# Fitting a nanobody to a charged face of TPPP3

How do you grip a surface that water already suits so well? Our site on tubulin polymerization-promoting protein family member 3 (TPPP3) offered many lysines, a pair of aspartates and little exposed hydrocarbon. A binder had to accommodate both kinds of charge while paying for the water it displaced.

The target sequence: MAENSDITSLEDSFRKFAIYGDTKATGQEMTGKNWSKLCKDCKVNDGKAITGTDVDIVFSKVKAKSARVITYEEFTKALEELSAKRFKGKSKEEAYEAICKLVAGKEPVSAGITV

The starting binder, a 126-residue nanobody: EVQLLESGGGEVQPGGSLRLSCAASGFTGPISFMSWYRQAPGKQREWVSTIVSSGGTEYAESVKGRFTISRDNAKNTLYLQMSSLRAEDTAVYYCAALVRDDDDDDDDDDLYFDYWGQGTLVTVKP

Computed backbone of the complex, before any changes:
């Protein structure tokens, strides 16, 4: 029930971050920079359980060899991997749901407005 | 020129041990992290383990408890101590180094460059 709704909203967030700052982007692939921004803006990177280094390592693990981008499928695998570390003490399913809720429905924070 | 050179592969009996080395040279900037990957004949490349410059480590579930990654910064050398080896560990093992590119090239991403060694073969004999 809620999982399908969260997944649809998660894919929308992936696309919004994937096109951020790139007028030619299609939203089908996400750069490492936008992945890092997603993790920061959505508080996946909380500076405690998950750091910027953790975010970089997982991007490297899920991407194809020599690629500089990840697909939506690879993105979901990256979130699943981070979820166990971000939400210790939850079941695998609960941790994944929790990290998806952090990301679902979010948009990139515009740098030119707030700071 | 950037080079990664693996060594230490060979034949070993099941339950045996090997220590792989990866000598890194030619890097002009910091290496964000170094990793071991492996590829068995006819299979896709598989991540094995990663060590970050600060010493943190991660392992694939299939090797956790049996393999230990380490790095000697003075020698600029990455190691993989493998123990309790099984037939499924037979593969060519590759060292990889990943570097952030923070050039002021006004591109909107931090680029990660993969550098790879040529591999060293580990064979676990039946």
């Amino acid at each position: 029930m809620a999982e399908n709704s969260d997944i649809t909203s998660l894919e929308d967030s992936f696309r919004k971050f994937a096109i951020y700052g790139d007028t030619k982007a299609t939203g089908q692939e996400m750069t490492g920079k936008n992945w890092s921004k997603l993790c920061k803006d959505c508080k996946v990177n909380d500076g405690k359980a998950i750091t910027g280094t953790d975010v970089d390592i997982v991007f490297s693990k899920v991407k194809a060899k020599s690629a500089r981008v990840i697909t939506y499928e690879e993105f979901t695998k990256a979130l699943e991997e981070l979820s166990a570390k971000r939400f210790k003490g939850k079941s695998k399913e609960e941790a994944y749901e929790a990290i998806c809720k952090l990301v679902a429905g979010k948009e990139p924070v515009s740098a030119g407005i707030t700071v | 020129e950037v080079q990664l050179l693996e060594s230490g592969g060979g034949e070993v009996q099941p339950g045996g041990s090997l220590r792989l080395s990866c000598a890194a040279s030619g890097f002009t900037g910091p290496i964000s992290f170094m990793s071991w990957y492996r590829q068995a004949p006819g299979k896709q490349r598989e991540w094995v383990s990663t060590i970050v410059s600060s010493g943190g480590t991660e392992y694939a579930e299939s090797v956790k408890g049996r393999f230990t990654i380490s790095r000697d910064n003075a020698k600029n050398t990455l190691y993989l101590q493998m123990s309790s080896l099984r037939a499924e560990d037979t593969a060519v093992y590759y060292c990889a180094a990943l570097v952030r590119d923070d050039d002021d090239d006004d591109d909107d991403d931090d680029l990660y460059f993969d550098y790879w060694g040529q591999g060293t073969l580990v064979t676990v004999k039946p």

Every structure and binding change here was predicted by a computational model, and none was observed experimentally. A script chose substitutions and applied them to the best binder so far, which I call the working design. Numbering runs sequentially along each chain, without an antibody scheme, and residues are the binder's unless I assign them to the target.

## Glutamate 58 to asparagine

For asparagine at this CDR2 position, the predicted call was worse. Glu58 had formed a salt bridge with target Lys85 while lying near the like charge of target Asp54. A neutral amide would remove attraction and repulsion together, but the variant could not be placed reliably, so the cause stayed uncertain. We kept the starting design.

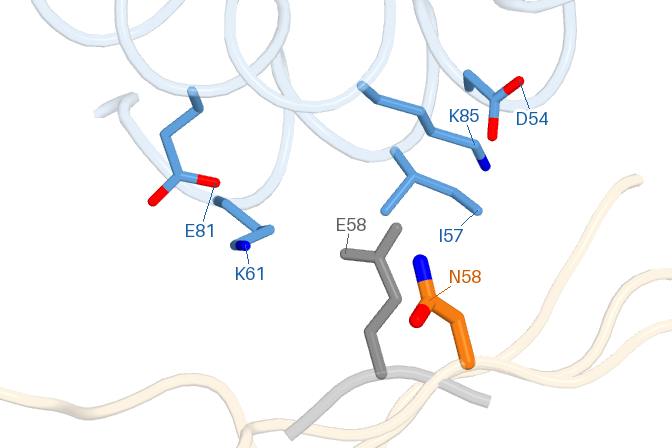
Glutamate 58 to asparagine, with the old side chain gray, the new one orange, and target residues including Asp54 and Lys85 blue. Here and below, any dashes link polar atoms that lie close in one sampled model; only those that persist from model to model count as bonds in the text.

## Leucine 98 to tyrosine

Predicted affinity following this CDR3 substitution turned out higher. Leu98 had rested against target Ser60, and Tyr98 did the same. The broad ring perhaps covered that patch more fully, although no new partner appeared to explain the gain. This became the working design.

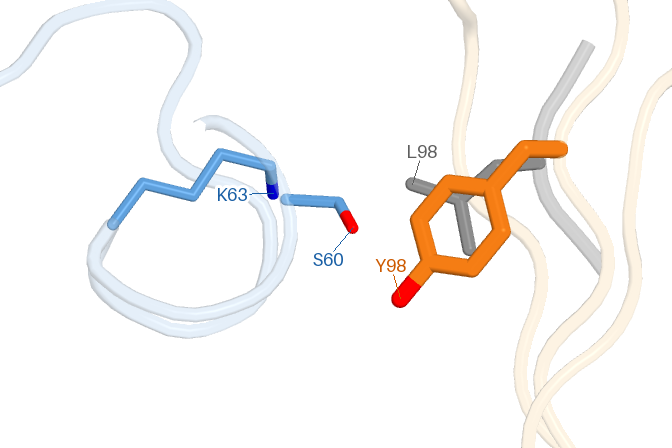
Leucine 98 to tyrosine, with target Ser60 and Lys63.

## Glutamate 58 to aspartate, tyrosine 98 to phenylalanine, aspartate 110 to glycine, phenylalanine 113 to isoleucine

This variant showed essentially unchanged binding in the model. The shorter Asp58 lost the bridge to target Lys85 and lay near another acid, target Glu81. Phe98 still met target Ser60, Gly110 remained peripheral, and Ile113 only grazed target Arg68, where the ring had packed. Elsewhere, Asp109 gained a backbone hydrogen bond with target Lys33. Gains and losses may have cancelled, and nothing was carried forward.

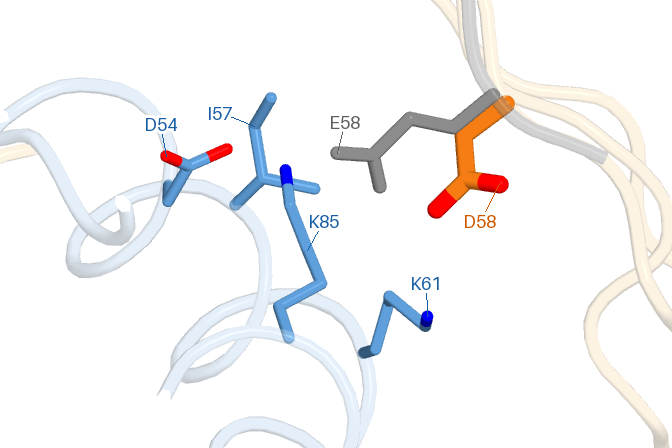
Glutamate 58 to aspartate, with target Asp54, Ile57, Lys61 and Lys85.

## Glutamate 58 to tyrosine, tyrosine 98 to phenylalanine, aspartate 110 to serine, aspartate 114 to glutamate

The binder took these substitutions together, and what followed was a predicted impairment. Tyr58 traded the bridge to target Lys85 for a hydrogen bond to target Asp54 and packing against target Ile57. Ser110 reached target Arg68. Glu114 kept the salt bridge to target Lys63 but lost the bond to the backbone of target Ser66. The new contacts apparently did not repay the losses, and the working design stood.

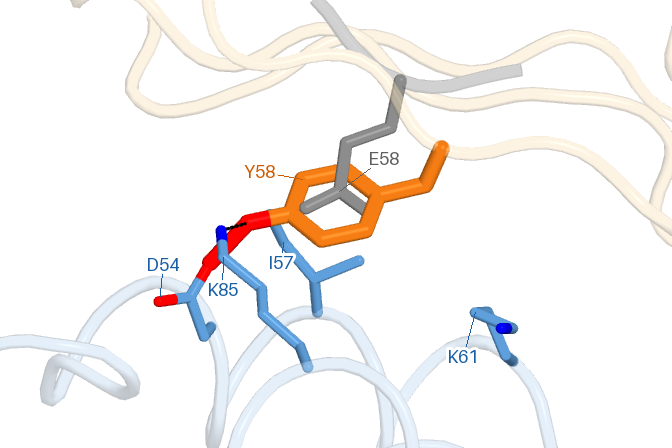
Glutamate 58 to tyrosine, with target Asp54, Ile57, Lys61 and Lys85.

## Phenylalanine 33 to tyrosine

Tyrosine here was likely a large setback, by the model's estimate. Phe33, in CDR1, had lain across target Asp56, Ile57 and Ser60. Tyr33 preserved that packing and added hydrogen bonds to target Ser60 and the backbone of target Asp56.

So why the loss? The contacts alone did not say. One possibility is that the hydroxyl cost more in crowding or lost hydration than its bonds returned. We kept Phe33.

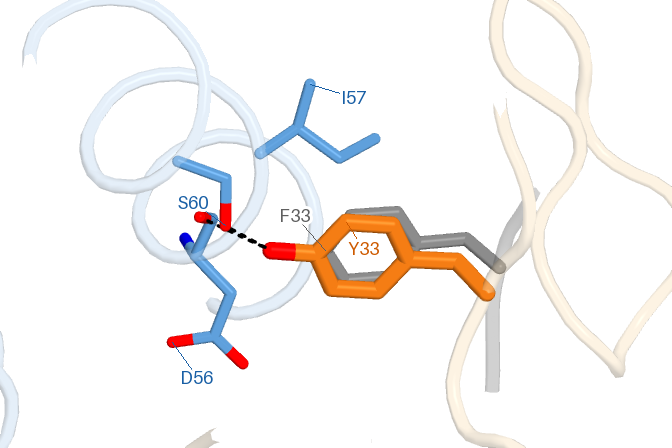
Phenylalanine 33 to tyrosine, with target Asp56, Ile57 and Ser60.

## Glutamate 58 to arginine, aspartate 108 to arginine, aspartate 109 to glycine, aspartate 114 to glutamate

Applied to this binder, the set was predicted to be beneficial. Arg58 turned the repulsion from target Asp54 into a salt bridge and leaned on target Ile57, as its long, positively tipped side chain allows. Gly109 formed a backbone-to-backbone hydrogen bond with target Lys33, and Glu114 retained both of the aspartate's contacts.

There were possible costs, since Arg58 sat near target Lys85 and Arg108 near target Arg68. No substitution could be credited alone, and all four entered the working design.

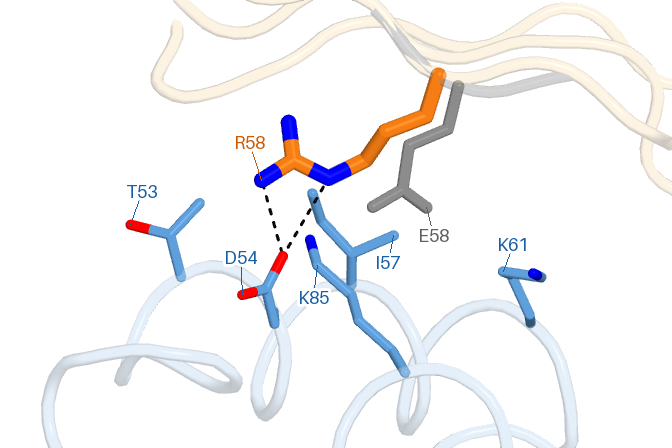
Glutamate 58 to arginine, with target residues including Asp54, Ile57 and Lys85.

## Arginine 58 to tyrosine, tyrosine 98 to phenylalanine, aspartate 107 to tyrosine, phenylalanine 113 to leucine

Here the computed call was much worse. Tyr58 still touched target Ile57 but gave up the bridge to target Asp54, and Glu114 lost its bond to target Ser66. Phe98 stayed against target Ser60, while position 113 had no lasting partner either way. Tyr107 found new packing on target Tyr20, Lys33 and Lys37, which apparently could not compensate. We set this design aside.

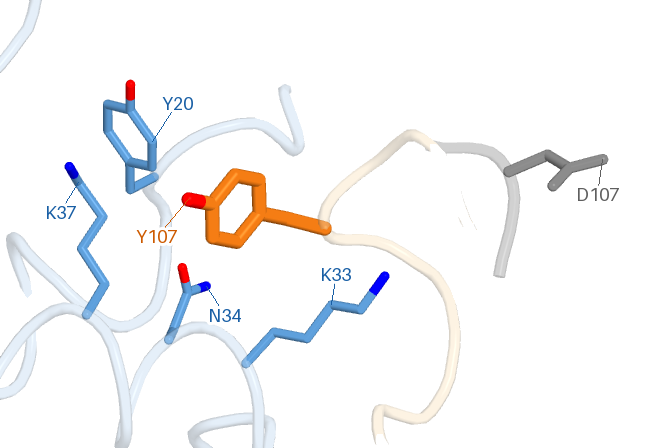
Aspartate 107 to tyrosine, with target Tyr20, Lys33 and Lys37 and the old binder overlaid on the new pose.

## Aspartate 107 to tyrosine

Modelled affinity following this substitution alone turned out lower. Asp107 had lacked a stable partner, and Tyr107 merely brushed target Lys33. Farther away, Arg58 came off target Ile57 and Glu114 again lost its bond to target Ser66. That suggested a loop residue could influence how the rest of the binder sat. Asp107 stayed.

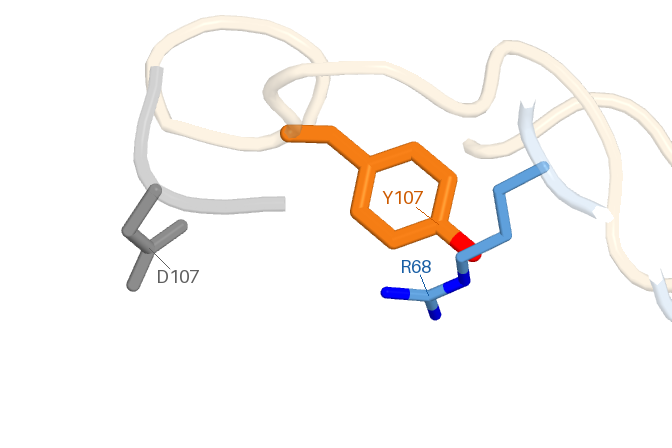
Aspartate 107 to tyrosine, with target Arg68 and the old binder overlaid on the new pose.

## Glycine 29 to phenylalanine, tyrosine 98 to histidine, aspartate 107 to tyrosine, arginine 108 to aspartate

This variant showed far poorer predicted binding. Neither Phe29 nor Tyr107 engaged the target steadily, and His98 still met target Ser60. Asp108 skimmed target Lys33, with the repulsion from target Arg68 gone. These contacts did not explain so large a drop, and we kept the working design.

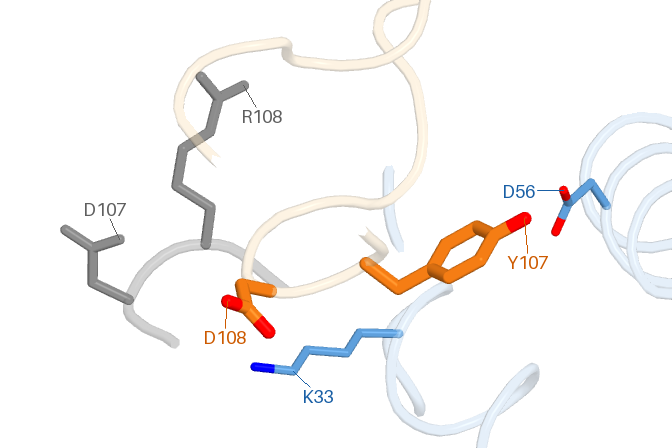
Arginine 108 to aspartate and aspartate 107 to tyrosine, with target Lys33 and Asp56 and the old binder overlaid on the new pose.

## Aspartate 104 to serine, tyrosine 112 to valine

The binder changed at two CDR3 positions, and what followed was a predicted enhancement. Val112 gave up the tyrosine's hydrogen bond to target Asp56 but still packed there. Position 104 had no persistent contact before or after.

Meanwhile, the unchanged Asp107 gained a salt bridge with target Lys37, plus packing and a hydrogen bond with target Tyr20. Less bulk, less negative charge, or both may have let the acidic loop settle differently. Both substitutions joined the working design.

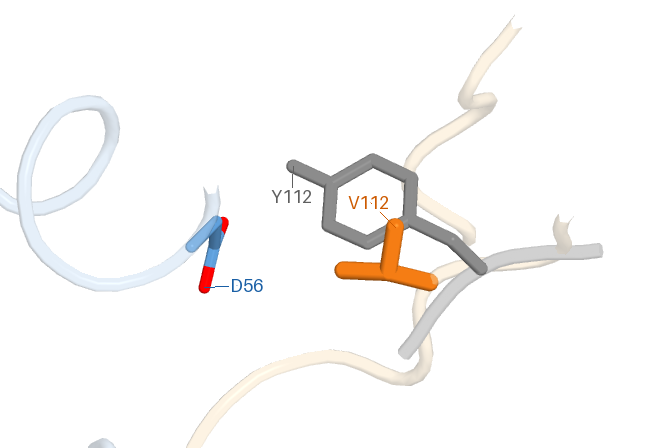
Tyrosine 112 to valine, with target Asp56.

## Arginine 100 to isoleucine, glycine 109 to lysine

This pair was likely a setback, according to the model. Ile100 could not replace the arginine's salt bridge to target Asp56, and Lys109 lost the backbone bond with target Lys33. Asp107 also let go of target Tyr20 and Lys37. Either substitution could have unsettled the loop, and neither was kept.

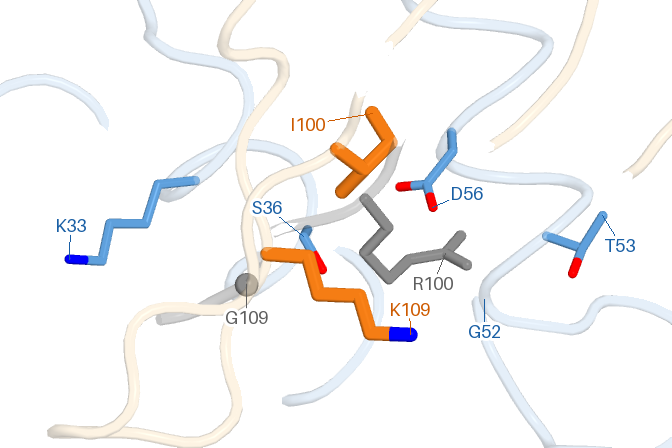
Glycine 109 to lysine and arginine 100 to isoleucine, with target residues including Lys33 and Asp56.

## Aspartate 106 to leucine, arginine 108 to tyrosine

Applied together, these substitutions were predicted to be detrimental. In the working design, Asp106 now bridged to target Lys33, and Arg108 lay along target Tyr20, Lys33 and Lys37. Both replacements made only glancing contact with target Lys33, and Asp107 again lost target Tyr20 and Lys37. The charged residues seemed to work as a unit, so we retained them.

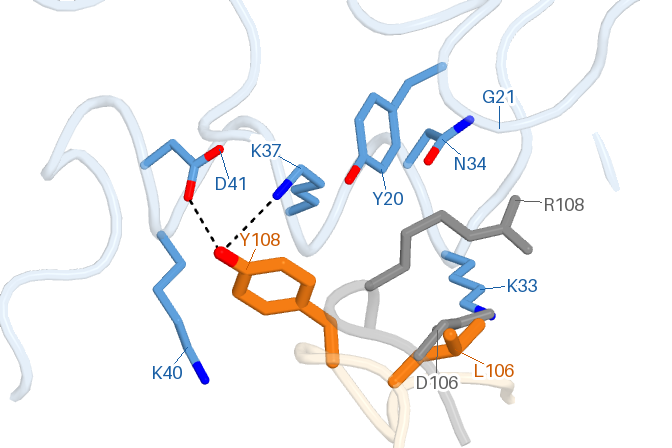
Arginine 108 to tyrosine and aspartate 106 to leucine, with target residues including Tyr20, Lys33 and Lys37.

## Aspartate 110 to leucine

For leucine here, the model's call was worse. Old and new side chains alike scarcely reached target Lys33, yet Asp107 lost its hold on target Tyr20. The effect was probably indirect, perhaps through the shape of the loop. Asp110 remained.

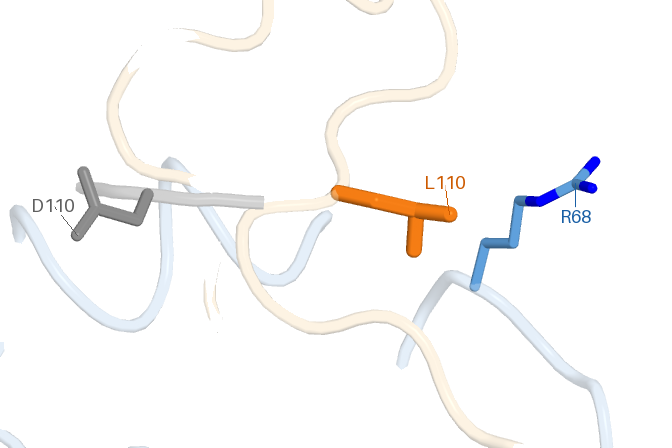
Aspartate 110 to leucine, with target Arg68 and the old binder overlaid on the new pose.

## Arginine 100 to threonine, arginine 108 to glutamine

Computed affinity following this pair turned out lower. Thr100 lost the bridge to target Asp56, and Asp110 moved against that same residue, putting acid beside acid. Gln108 touched target Lys33 and made a backbone hydrogen bond to target Lys40, but lacked the arginine's broader packing. Gly109 also lost its backbone bond. Leaving the target's aspartate without its positive partner plausibly contributed, and both arginines stayed.

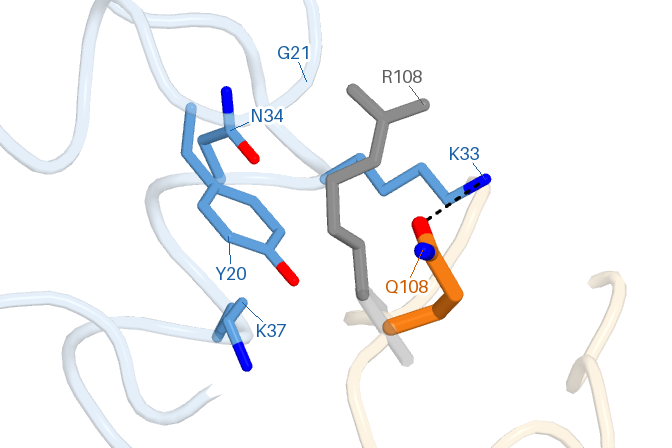
Arginine 108 to glutamine, with target residues including Tyr20, Lys33 and Lys37.

## Threonine 50 to isoleucine, arginine 108 to lysine

This variant showed much poorer binding in the prediction. Thr50 had sat against target Ile57, and Arg108 against target Tyr20, Lys33 and Lys37. Isoleucine adds bulk, and lysine keeps the charge without arginine's flat end. With no trustworthy arrangement of the new complex, I could not say which mattered. The working design held.

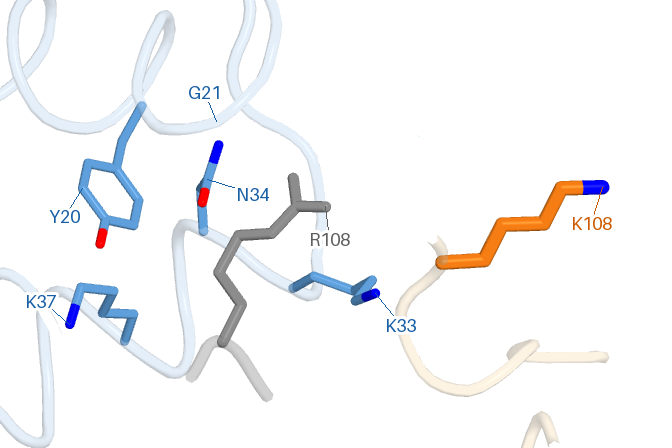
Arginine 108 to lysine, with target Tyr20, Lys33 and Lys37 and the variant overlaid on the earlier pose.

## Arginine 108 to aspartate, glutamate 114 to aspartate

Restoring these starting residues was, by prediction, a likely setback. Asp114 kept the contacts with target Lys63 and Ser66, but Asp108 hardly reached target Lys33. The binder shifted, taking Phe33 off target Ile57 and Arg45 off target Lys65, although Asp101 gained a bridge to target Arg68. You might expect an acid to suit nearby lysines, but arginine's reach and packing may have mattered more. Neither reversal was kept.

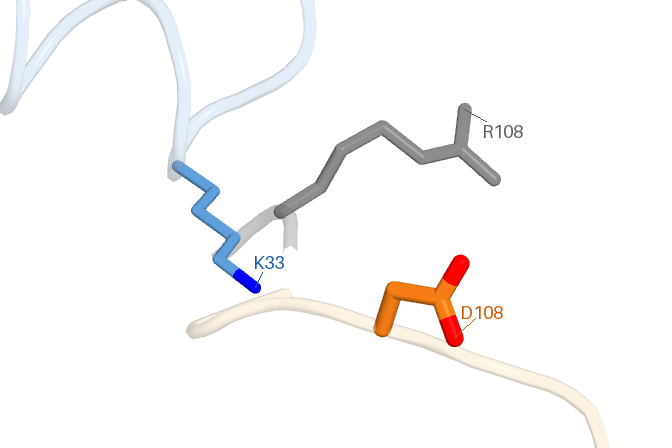
Arginine 108 to aspartate, with target Lys33 and the old binder overlaid on the new pose.

## Phenylalanine 33 to leucine

Applied to this binder, leucine was predicted to be strongly detrimental. Leu33 lost target Ile57 and only brushed target Asp56 and Ser60. The binder moved, and framework residues Tyr37 and Arg45 lost contacts with target Ser60 and Lys65, respectively. Together with the tyrosine result, this suggested a place shaped for a plain aromatic ring. Phe33 stayed.

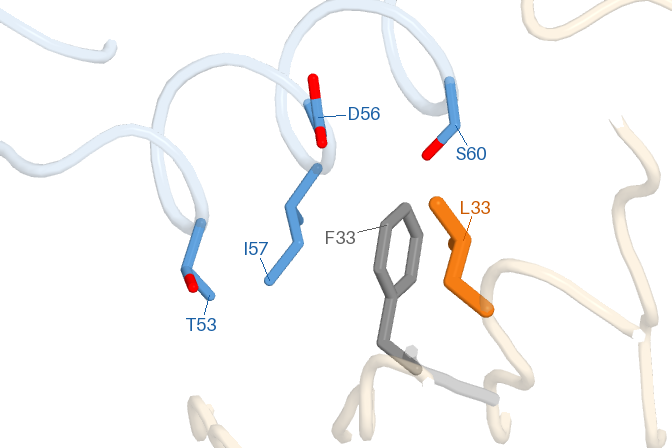
Phenylalanine 33 to leucine, with target Thr53, Asp56, Ile57 and Ser60.

## Arginine 58 to asparagine, aspartate 107 to tryptophan, glycine 109 to tyrosine, leucine 111 to glutamate

The binder took all four substitutions, and what followed was impaired binding in the model. Asn58 lost target Asp54 and Ile57. Trp107 replaced the aspartate's salt bridge and hydrogen bonds with faint contact, and Tyr109 lost the backbone bond to target Lys33. Glu111 gained a bridge to target Arg68, seemingly too little in return. We left the working design unchanged.

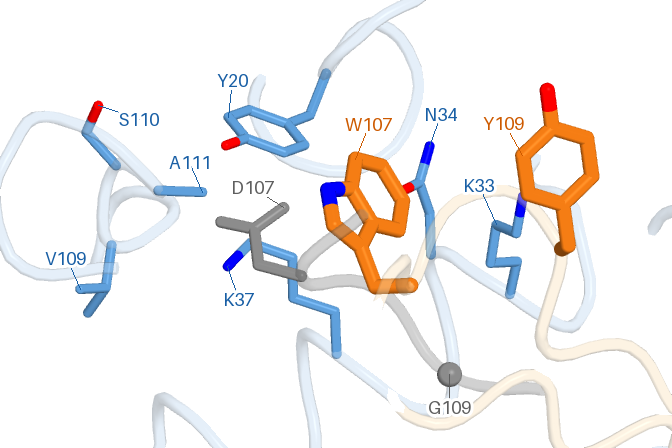
Aspartate 107 to tryptophan and glycine 109 to tyrosine, with target residues including Tyr20, Lys33, Lys37 and Ala111.

## The substitutions carried forward

The best design overall carried Arg58, Tyr98, Ser104, Arg108, Gly109, Val112 and Glu114. It was predicted to bind far better than the start, with a confidently modelled interface.

Its sequence: EVQLLESGGGEVQPGGSLRLSCAASGFTGPISFMSWYRQAPGKQREWVSTIVSSGGTRYAESVKGRFTISRDNAKNTLYLQMSSLRAEDTAVYYCAAYVRDDDSDDDRGDLVFEYWGQGTLVTVKP

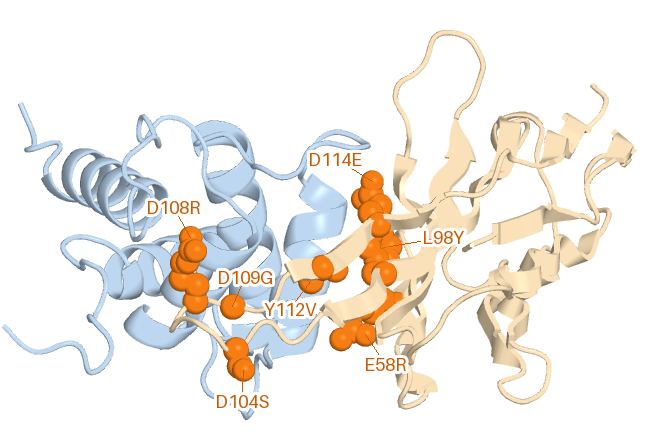
The final complex, with the target pale blue, the binder pale orange, and side chains that differ from the start as orange spheres.

So what did this target want? Around target Asp56, Ile57 and Ser60, the predictions favored close packing from phenylalanine at 33 and tyrosine at 98, alongside the smaller Thr50 and Val112. They favored designs that paired charges, with Arg58 facing target Asp54, Arg100 facing target Asp56, and an acid at 114 facing target Lys63. Framework residues Tyr37, Arg45, Trp47 and Trp116 supported that face.

At target Tyr20, Lys33 and Lys37, they favored a loop with aspartates at 106 and 107, arginine at 108 and glycine at 109. They argued against putting bulky hydrophobic groups in place of that loop's acids, stripping out the interface arginines, or altering the ring at 33, even for extra hydrogen bonds.